Target: Mce-associated membrane protein from *Nocardioides marmoriginsengisoli*, MVLVVGSVLSGVAIYRHSHLTDEPLSFSNSGAYVPDAEDASKVKAVAEQYALRMDNLDSADISGYVKRVGELLTTKYRTDFVKVEPLLVAAYAKEKFTTQGFVRATGIVTEDADSATVLVVHDKVKTPTTGQPEATAYRWTVELRKVDGDWLVDNFDDPDDNPEGS
Starting binder: QIVFTEDQRRILRLLLRMFRHIMGSSPDVSSDDEDEAIEILYELFRYYFSDFNDDDGDDDGDDGREIIRELFERLMRLLRRQ

Backbone model:
């Protein structure tokens, strides 16, 4: 589609314009950040994998689920996240089901040298042992940080939850 | 009478979002029910981590398991799983 090609070309034009601007202090400052197409691609890929791993659960293998999601997380987030495992095991001790995720789109909301926020639109299909599969649509913001050269997930949010309270 | 630090509140909201996501809970859970769910998660969280200081060896572990089970059953009923 023309839209996809236009997005790539716009990215190249922005990069070249950043190197040719008449604002020399911006280029000489250590705080100036020029988006790198490789970093943007990595950031979206990690956010996509986070949504997929959060959506892909076999209730018979909770510890595998926690491990697979945890591999994408900062140390701070992982420390909190793994505390959920015994709660999930207790909650699902008598229930058998699987869920599977599908990502429809990702988009960078913000990005700088060591942090990023990505919007992920995804669907989750829950398949119970009895009854019909059910699909639910989600729109998450996923917050990432760059730690030792790696982009890791540090938080997520569902902006539909409560727009007033924050 | 539960008083949360800001870090505790953030963590408890995160855990609740994960639970609701994984469970597929009803979209009509009220804000009062959500606040109660967070308090139940806090009590469960304290229970899982407070046990480690007590080595006296009486049947406290069995009592703790019943309390944890009751809290989980109450949480599931509150979120109307299922």
């Amino acid at each position: 589609m023309v839209l996809v090609v236009g997005s790539v070309l716009s990215g190249v034009a922005i990069y070249r314009h950043s190197h040719l601007t008449d604002e020399p202090l911006s280029f000489s400052n250590s705080g100036a950040y020029v988006p790198d197409a490789e970093d943007a691609s990595k950031v979206k890929a990690v956010a996509e994998q986070y949504a997929l791993r959060m959506d892909n659960l076999d209730s018979a293998d909770i510890s595998g689920y926690v491990k697979r999601v945890g591999e994408l997380l900062t140390t701070k987030y992982r420390t909190d996240f793994v505390k959920v495992e015994p709660l999930l095991v207790a909650a699902y001790a008598k229930e058998k089901f699987t869920t599977q995720g599908f990502v429809r789109a990702t988009g960078i909301v913000t990005e700088d040298a060591d942090s990023a926020t990505v919007l992920v639109v995804h669907d989750k299909v829950k398949t119970p042992t009895t009854g019909q599969p059910e699909a639910t649509a989600y729109r998450w913001t996923v917050e990432l940080r760059k730690v030792d050269g790696d982009w890791l997930v540090d938080n997520f949010d569902d902006p539909d939850d409560n727009p007033e309270g924050s | 009478q539960i008083v949360f630090t800001e870090d505790q509140r953030r963590i408890l909201r995160l855990l609740l979002r994960m639970f609701r996501h994984i469970m597929g809970s009803s979209p009509d859970v009220s804000s009062d029910d959500e606040d109660e769910a967070i308090e139940i998660l806090y009590e469960l969280f304290r229970y899982y981590f407070s046990d480690f200081n007590d080595d006296d060896g009486d049947d406290d572990g069995d009592d703790g398991r019943e309390i944890i089970r009751e809290l989980f059953e109450r949480l599931m009923r509150l979120l109307r799983r299922q």

No experiment stands behind what follows: the structures are models, and every reported effect on binding rests on a computed interface score.

## Variant 1: positions 14 and 27

This variant placed isoleucine in place of Leu14, in the binder's first helix, and glutamate in place of Pro27, in the loop after it. The pair was favored by the calculation and became the running best. Leu14 had rested on the target's Tyr77 and Phe156; Ile14 kept Tyr77, gave up Phe156 and added Asp80, Phe81 and Val84. Position 27 touched nothing before or after. Since leucine and isoleucine are equal in size, side-chain shape probably mattered more than bulk.

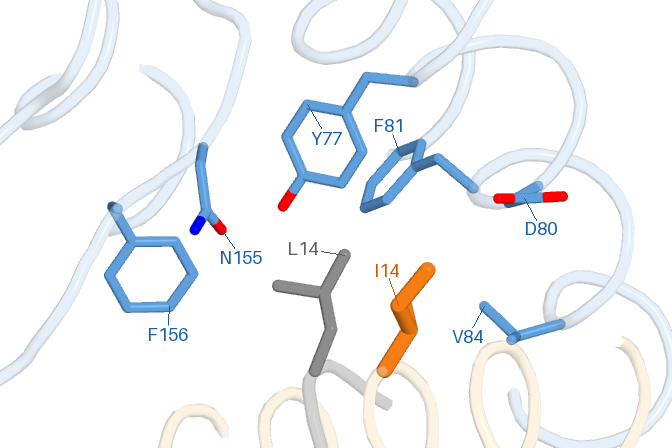
Isoleucine in place of Leu14, with the old side chain gray, the new one orange and target residues Tyr77, Asp80, Phe81, Val84, Asn155 and Phe156 blue. Dashes in these pictures mark polar contacts in a single prediction; the text follows the consensus of the predictions, so the two can differ.

## Variant 2: positions 28, 31 and 72

Here proline came in place of both Asp28, in the loop, and Ser31, at the second helix, with leucine in place of Phe72 in the third helix. Predicted affinity was higher, and all three mutations were carried forward. Asp28 had sat near the target's Asp160, acid against acid; Pro28 only grazed Asp160 and Asp161. Relief of that repulsion is a plausible contribution. Leu72 kept its predecessor's contacts with Ala90 and Ala91, and position 31 faced no target residue. The binder also shifted, pairing its Asp7 with the target's Lys76 while Arg10 lost its salt bridge with Asp80, so no single mutation can be credited.

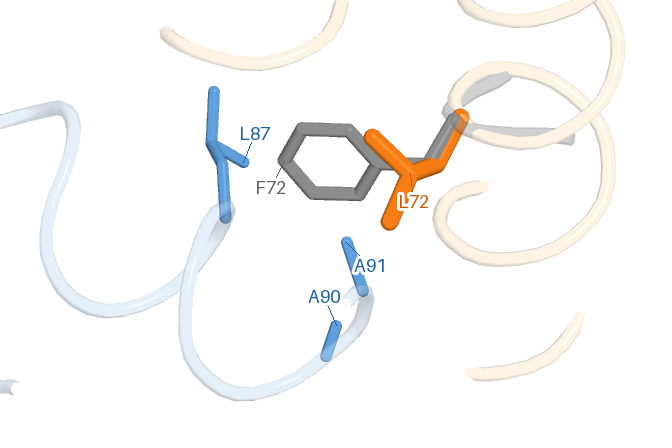
Leucine in place of Phe72, with the old binder laid onto the new pose and target residues Leu87, Ala90 and Ala91 shown.

## Variant 3: positions 19 and 29

Methionine in place of Phe19, in the first helix, was combined with phenylalanine in place of Val29 in the loop. The calculation saw practically no difference, and the running best stayed as it was. Met19 held on to the target's Val84 and Leu88 but lost Leu87. Phe29, like the valine before it, met nothing on the target. Methionine is also apolar, which may be why the swap cost so little.

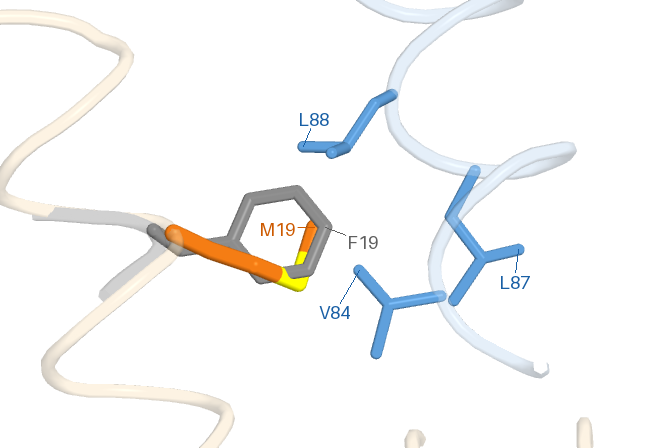
Methionine in place of Phe19, beside target residues Val84, Leu87 and Leu88.

## Variant 4: positions 11 and 72

The mutations were histidine in place of Ile11, in the first helix, and arginine in place of Leu72, in the third. Together they were predicted to destabilize the complex and were dropped. His11 actually gained contacts, adding Lys76 and a hydrogen bond to Asp80, which Ile11 had only packed against. Arg72 kept Ala90 but lost Ala91, and Asp7 no longer paired with Lys76. A charged side chain is probably a poor match for two alanines, though the two mutations were not separated.

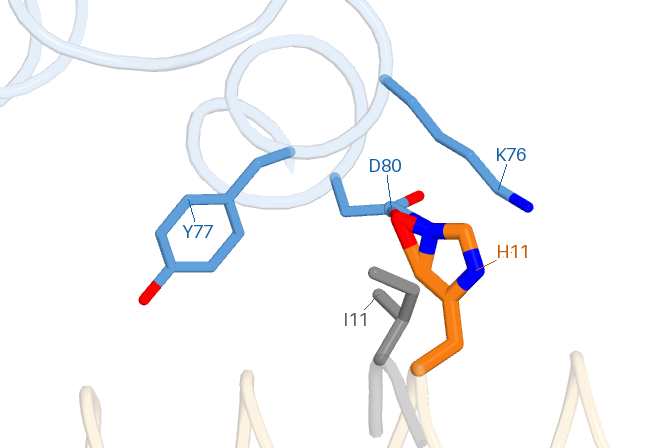
Histidine in place of Ile11, with target residues Lys76, Tyr77 and Asp80.

## Variant 5: positions 45 and 51

Two second-helix residues changed: valine in place of Phe45 and asparagine in place of Asp51. Predicted affinity was lower, leaving the running best in place. Phe45 had covered the target's Lys83, Val84 and Leu87, whereas Val45 reached none of them, probably because it is too small. Position 51 made no contact either way. The binder shifted as well: Arg10 regained its salt bridge with Asp80, but Asp7 lost the one with Lys76.

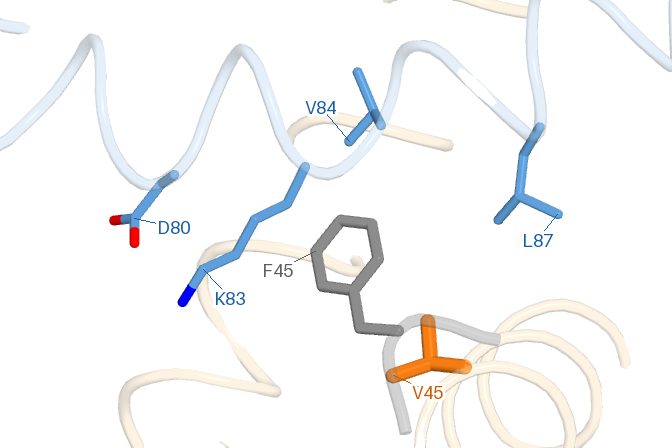
Valine in place of Phe45, near target residues Asp80, Lys83, Val84 and Leu87.

## Variant 6: positions 14 and 20

Valine in place of Ile14 and histidine in place of Arg20 both altered the first helix. The calculation disfavored the pair, and neither was kept. Val14 still met the target's Tyr77 and Phe156 but lost Asn155, as might be expected of a slightly smaller side chain. His20 replaced a salt bridge with Asp161 by a hydrogen bond to the same residue. Either change could have contributed.

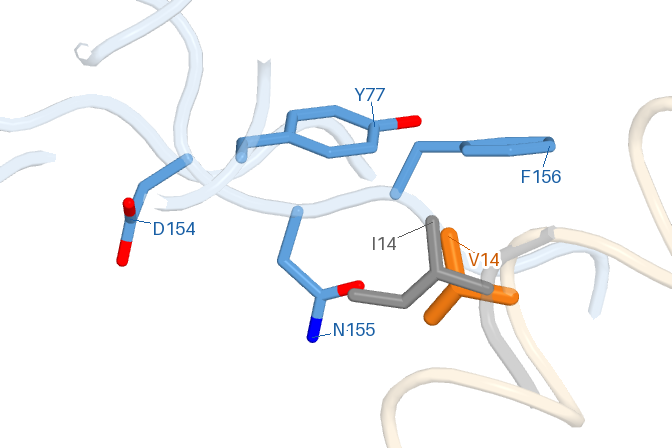
Valine in place of Ile14, with target residues Tyr77, Asp154, Asn155 and Phe156.

## Variant 7: positions 17, 44 and 48

This variant carried lysine in place of Arg17, in the first helix, with isoleucine in place of Leu44 and histidine in place of Tyr48, both in the second. Predicted affinity was far lower, so the running best stood. The contacts do not account for so large a drop. Lys17 retained the hydrogen bonds to Asn155 and the backbone of Phe156, and the salt bridge with Asp157. Ile44 still lay against Leu87. His48 kept Pro86 but lost Leu87, and Asp7 again lost Lys76.

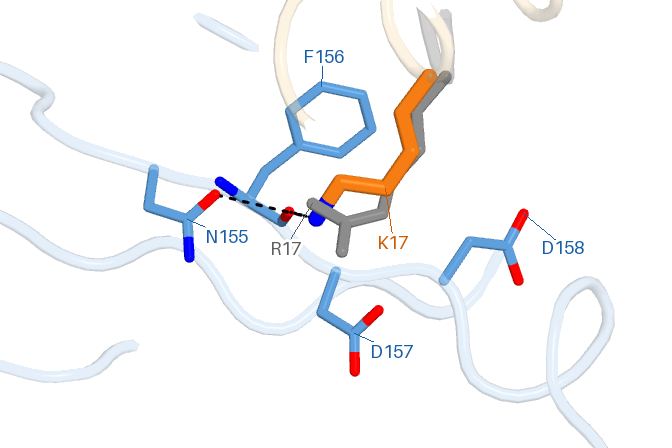
Lysine in place of Arg17, among target residues Asn155, Phe156, Asp157 and Asp158.

## Variant 8: positions 20, 26 and 41

Glutamate stood in place of Arg20 in the first helix, glycine in place of Ser26 in the loop, and phenylalanine in place of Leu41 in the second helix. The combination was predicted to destabilize the complex and was set aside. Phe41 made firm contact with the target's Leu87, which Leu41 had only grazed. Glu20, however, lost the salt bridge with Asp161 and touched nothing; a negative charge is likely unwelcome beside that acidic stretch. Position 26 had only fleeting contacts throughout.

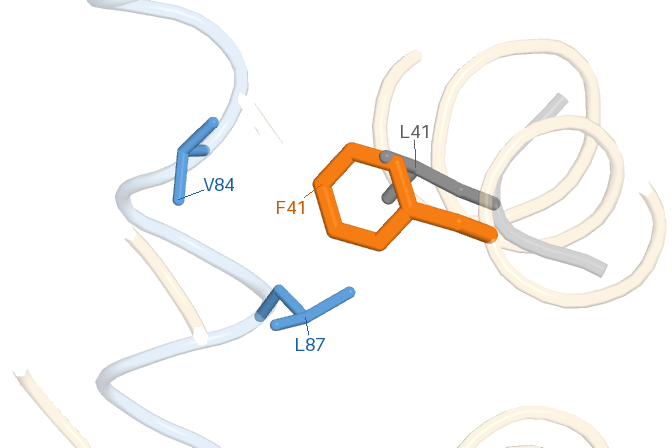
Phenylalanine in place of Leu41, with target residues Val84 and Leu87.

## Variant 9: positions 19 and 23

In the first helix, leucine came in place of Phe19 and glutamate in place of Met23. The calculation favored this pair, which became the new running best. Leu19 exchanged Val84 and Leu87 for Tyr92 while keeping Leu88. Met23 had just brushed Tyr92; Glu23 packed on it, formed a hydrogen bond with it and added a salt bridge with Lys126. That pairing of opposite charges is a likely source of gain, but the binder also shifted, restoring the salt bridge between Arg10 and Asp80.

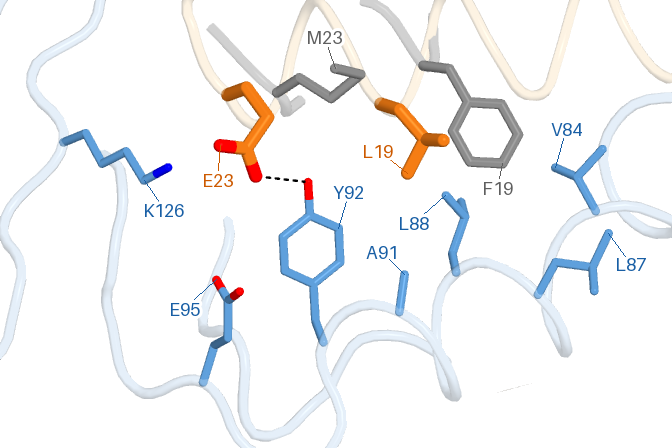
Leucine in place of Phe19 and glutamate in place of Met23, with target residues Val84, Leu87, Leu88, Ala91, Tyr92, Glu95 and Lys126.

## Variant 10: positions 27 and 49

Leucine in place of Glu27, in the loop, accompanied glutamine in place of Phe49, in the second helix. Predicted affinity fell, and both mutations were discarded. Phe49 had packed on the target's Leu87; Gln49 had no lasting contact, perhaps because a polar side chain gains little beside leucine. Position 27 again faced no target residue. The backbone of Ile22 also lost its hydrogen bond to Lys126.

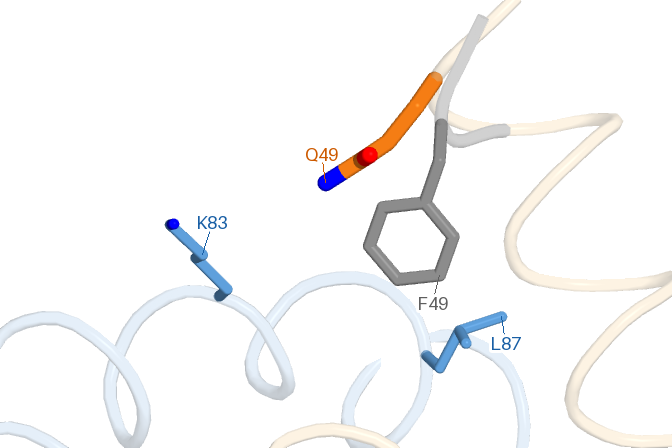
Glutamine in place of Phe49, near target residues Lys83 and Leu87.

## Variant 11: positions 10, 23 and 49

Leucine in place of Arg10 and isoleucine in place of Glu23, both in the first helix, were joined by tryptophan in place of Phe49 in the second. The calculation disfavored the set strongly, and the running best was unchanged. Leu10 lost the salt bridge with Asp80 and all other contact. Ile23 merely skimmed Tyr92 and Lys126, without Glu23's hydrogen bond or salt bridge. Trp49 traded Leu87 for Lys83 and Pro86. Losing two charge pairs at once probably hurt, though the larger ring may have too.

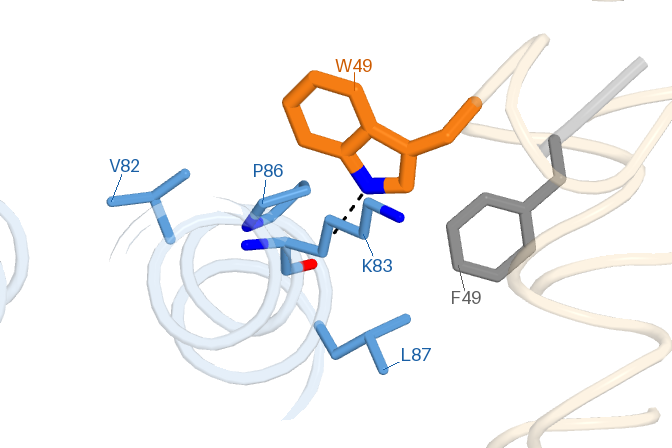
Tryptophan in place of Phe49, with target residues Val82, Lys83, Pro86 and Leu87.

## Variant 12: positions 22, 52 and 72

Serine replaced Ile22 in the first helix, methionine came in place of Phe52 in the second, and isoleucine in place of Leu72 in the third. Predicted affinity was far lower, and the variant was abandoned. Its modelled placement was too uncertain for the new contacts to be read. Before, Ile22 had packed on the target's Leu57, Tyr92 and Phe97, Leu72 had covered Leu87, Ala90 and Ala91, and Phe52 had touched nothing. A small polar serine probably suits such apolar and aromatic surroundings badly.

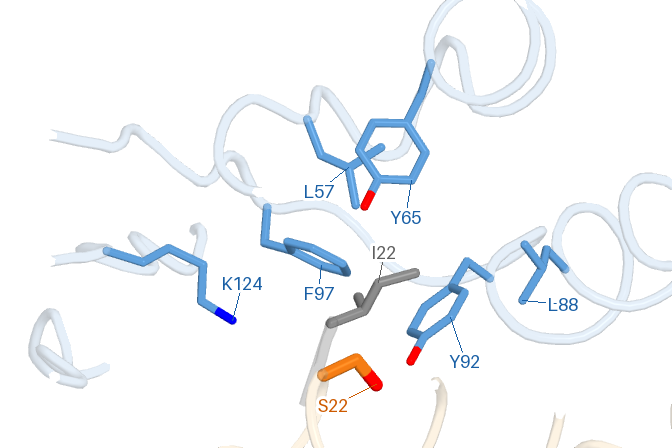
Serine in place of Ile22, with the variant laid onto the earlier design's pose and target residues Leu57, Tyr65, Leu88, Tyr92, Phe97 and Lys124.

## Variant 13: positions 10 and 19

Alanine in place of Arg10 and glutamate in place of Leu19 again altered the first helix. This pair was predicted to destabilize the complex severely, so neither was kept. Ala10 could not form the salt bridge with Asp80 and scarcely met it. Glu19 kept only faint contact with Leu88, Ala91 and Tyr92, where Leu19 had packed firmly on Leu88 and Tyr92. A charge placed among mainly apolar neighbors is a likely penalty, but the share of each mutation is unknown.

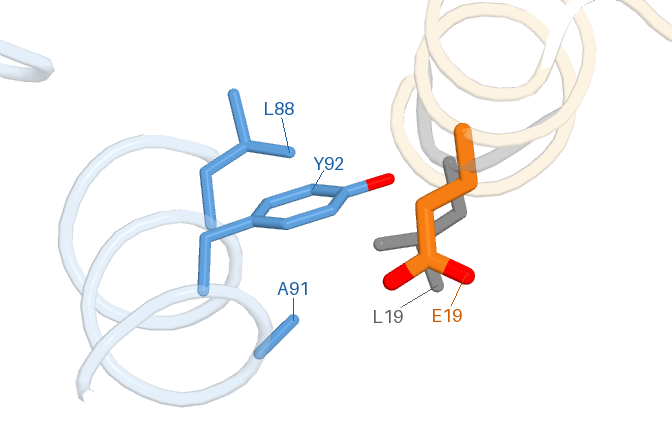
Glutamate in place of Leu19, beside target residues Leu88, Ala91 and Tyr92.

## Variant 14: positions 17 and 18

Two neighboring first-helix residues became histidine, in place of Arg17 and Met18. Predicted affinity was higher, and the pair entered the running best. His17 gave up the salt bridge with Asp157 and the hydrogen bond to the backbone of Phe156, but still packed on Phe156 and gained Met54 and a hydrogen bond to Tyr50. His18 stayed against Met54, Phe81 and Leu88 while adding hydrogen bonds to Tyr65 and Tyr77. Binder Arg13 took up contacts with Asn155 and Phe156. Histidine, both aromatic and polar, plausibly suits a surface rich in tyrosine.

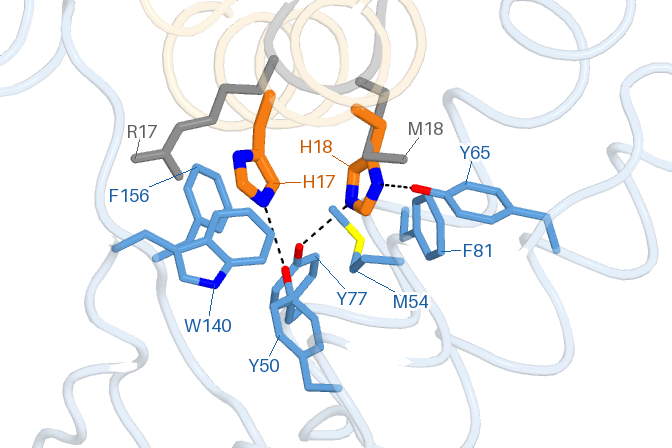
Histidine in place of Arg17 and Met18, with target residues Tyr50, Met54, Tyr65, Tyr77, Phe81, Trp140 and Phe156.

## Variant 15: positions 17, 18 and 48

Lysine in place of His17, methionine in place of His18 and histidine in place of Tyr48 made up this variant. It was strongly disfavored by the calculation, and the running best was retained. Lys17 lost Tyr50 and Met54 but bonded to Asn155 and the backbone of Phe156, contacts that Arg13 then lost. Met18 kept the apolar contacts without the hydrogen bonds to Tyr65 and Tyr77. His48 lost Tyr48's hydrogen bond to the backbone of Lys83. Fewer polar partners for the tyrosines may be part of the cause.

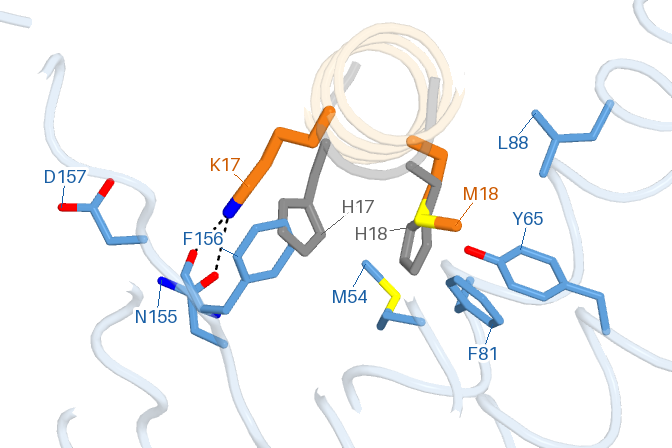
Lysine in place of His17 and methionine in place of His18, with target residues Met54, Tyr65, Phe81, Leu88, Asn155, Phe156 and Asp157.

## The overall best

Variant 14 finished as the best design, with a predicted affinity far higher than that of the starting binder. It carries Ile14, His17, His18, Leu19, Glu23, Glu27, Pro28, Pro31 and Leu72.

Final binder: QIVFTEDQRRILRILLHHLRHIEGSSEPVSPDDEDEAIEILYELFRYYFSDFNDDDGDDDGDDGREIIRELLERLMRLLRRQ

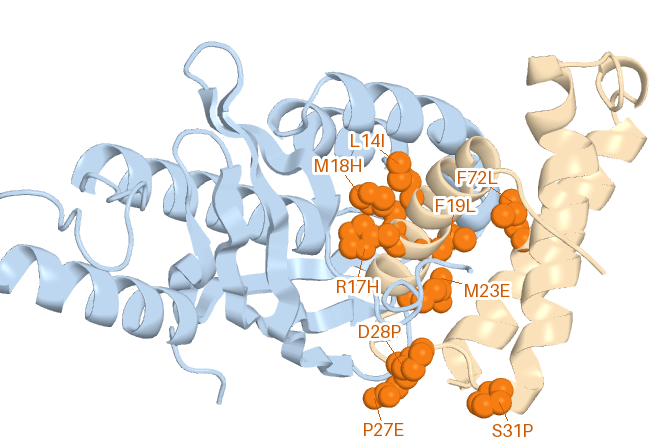
The whole final complex, with the target pale blue, the binder pale orange and the side chains that differ from the start as orange spheres.

## What this target wants from a binder

The predictions favor a first helix that carries most of the interface and mixes apolar with polar side chains. Position 14 favors isoleucine, against Tyr77 and Phe81. Position 19 wants an apolar side chain against Leu88, with leucine in the best design and glutamate in a much poorer one. Ile22 belongs among Leu57, Tyr65, Tyr92 and Phe97; serine there coincided with a collapse in the prediction.

Charge should be matched to the target. Glutamate at 23 suits Lys126, arginine at 10 suits Asp80, and arginine at 20 suits the acidic stretch from Asp158 to Asp161. Every replacement of these three after they were in place came in a poorer variant, though always alongside other mutations. Histidines at 17 and 18 were favored as a pair, near Tyr50, Tyr65 and Tyr77. Lysine at 17 did badly twice, but each time with histidine at 48, so the blame cannot be divided.

On the other helices, the predictions favor phenylalanine at 45 and 49, near Leu87, and leucine at 72, over Ala90 and Ala91. Tyrosine at 48 looks worth keeping, with the same doubt as lysine at 17. What to avoid is shrinking or charging the apolar contacts, putting acid beside the target's aspartates, and assuming that added contacts alone will help: histidine at 11 and phenylalanine at 41 both gained some in variants that fared worse.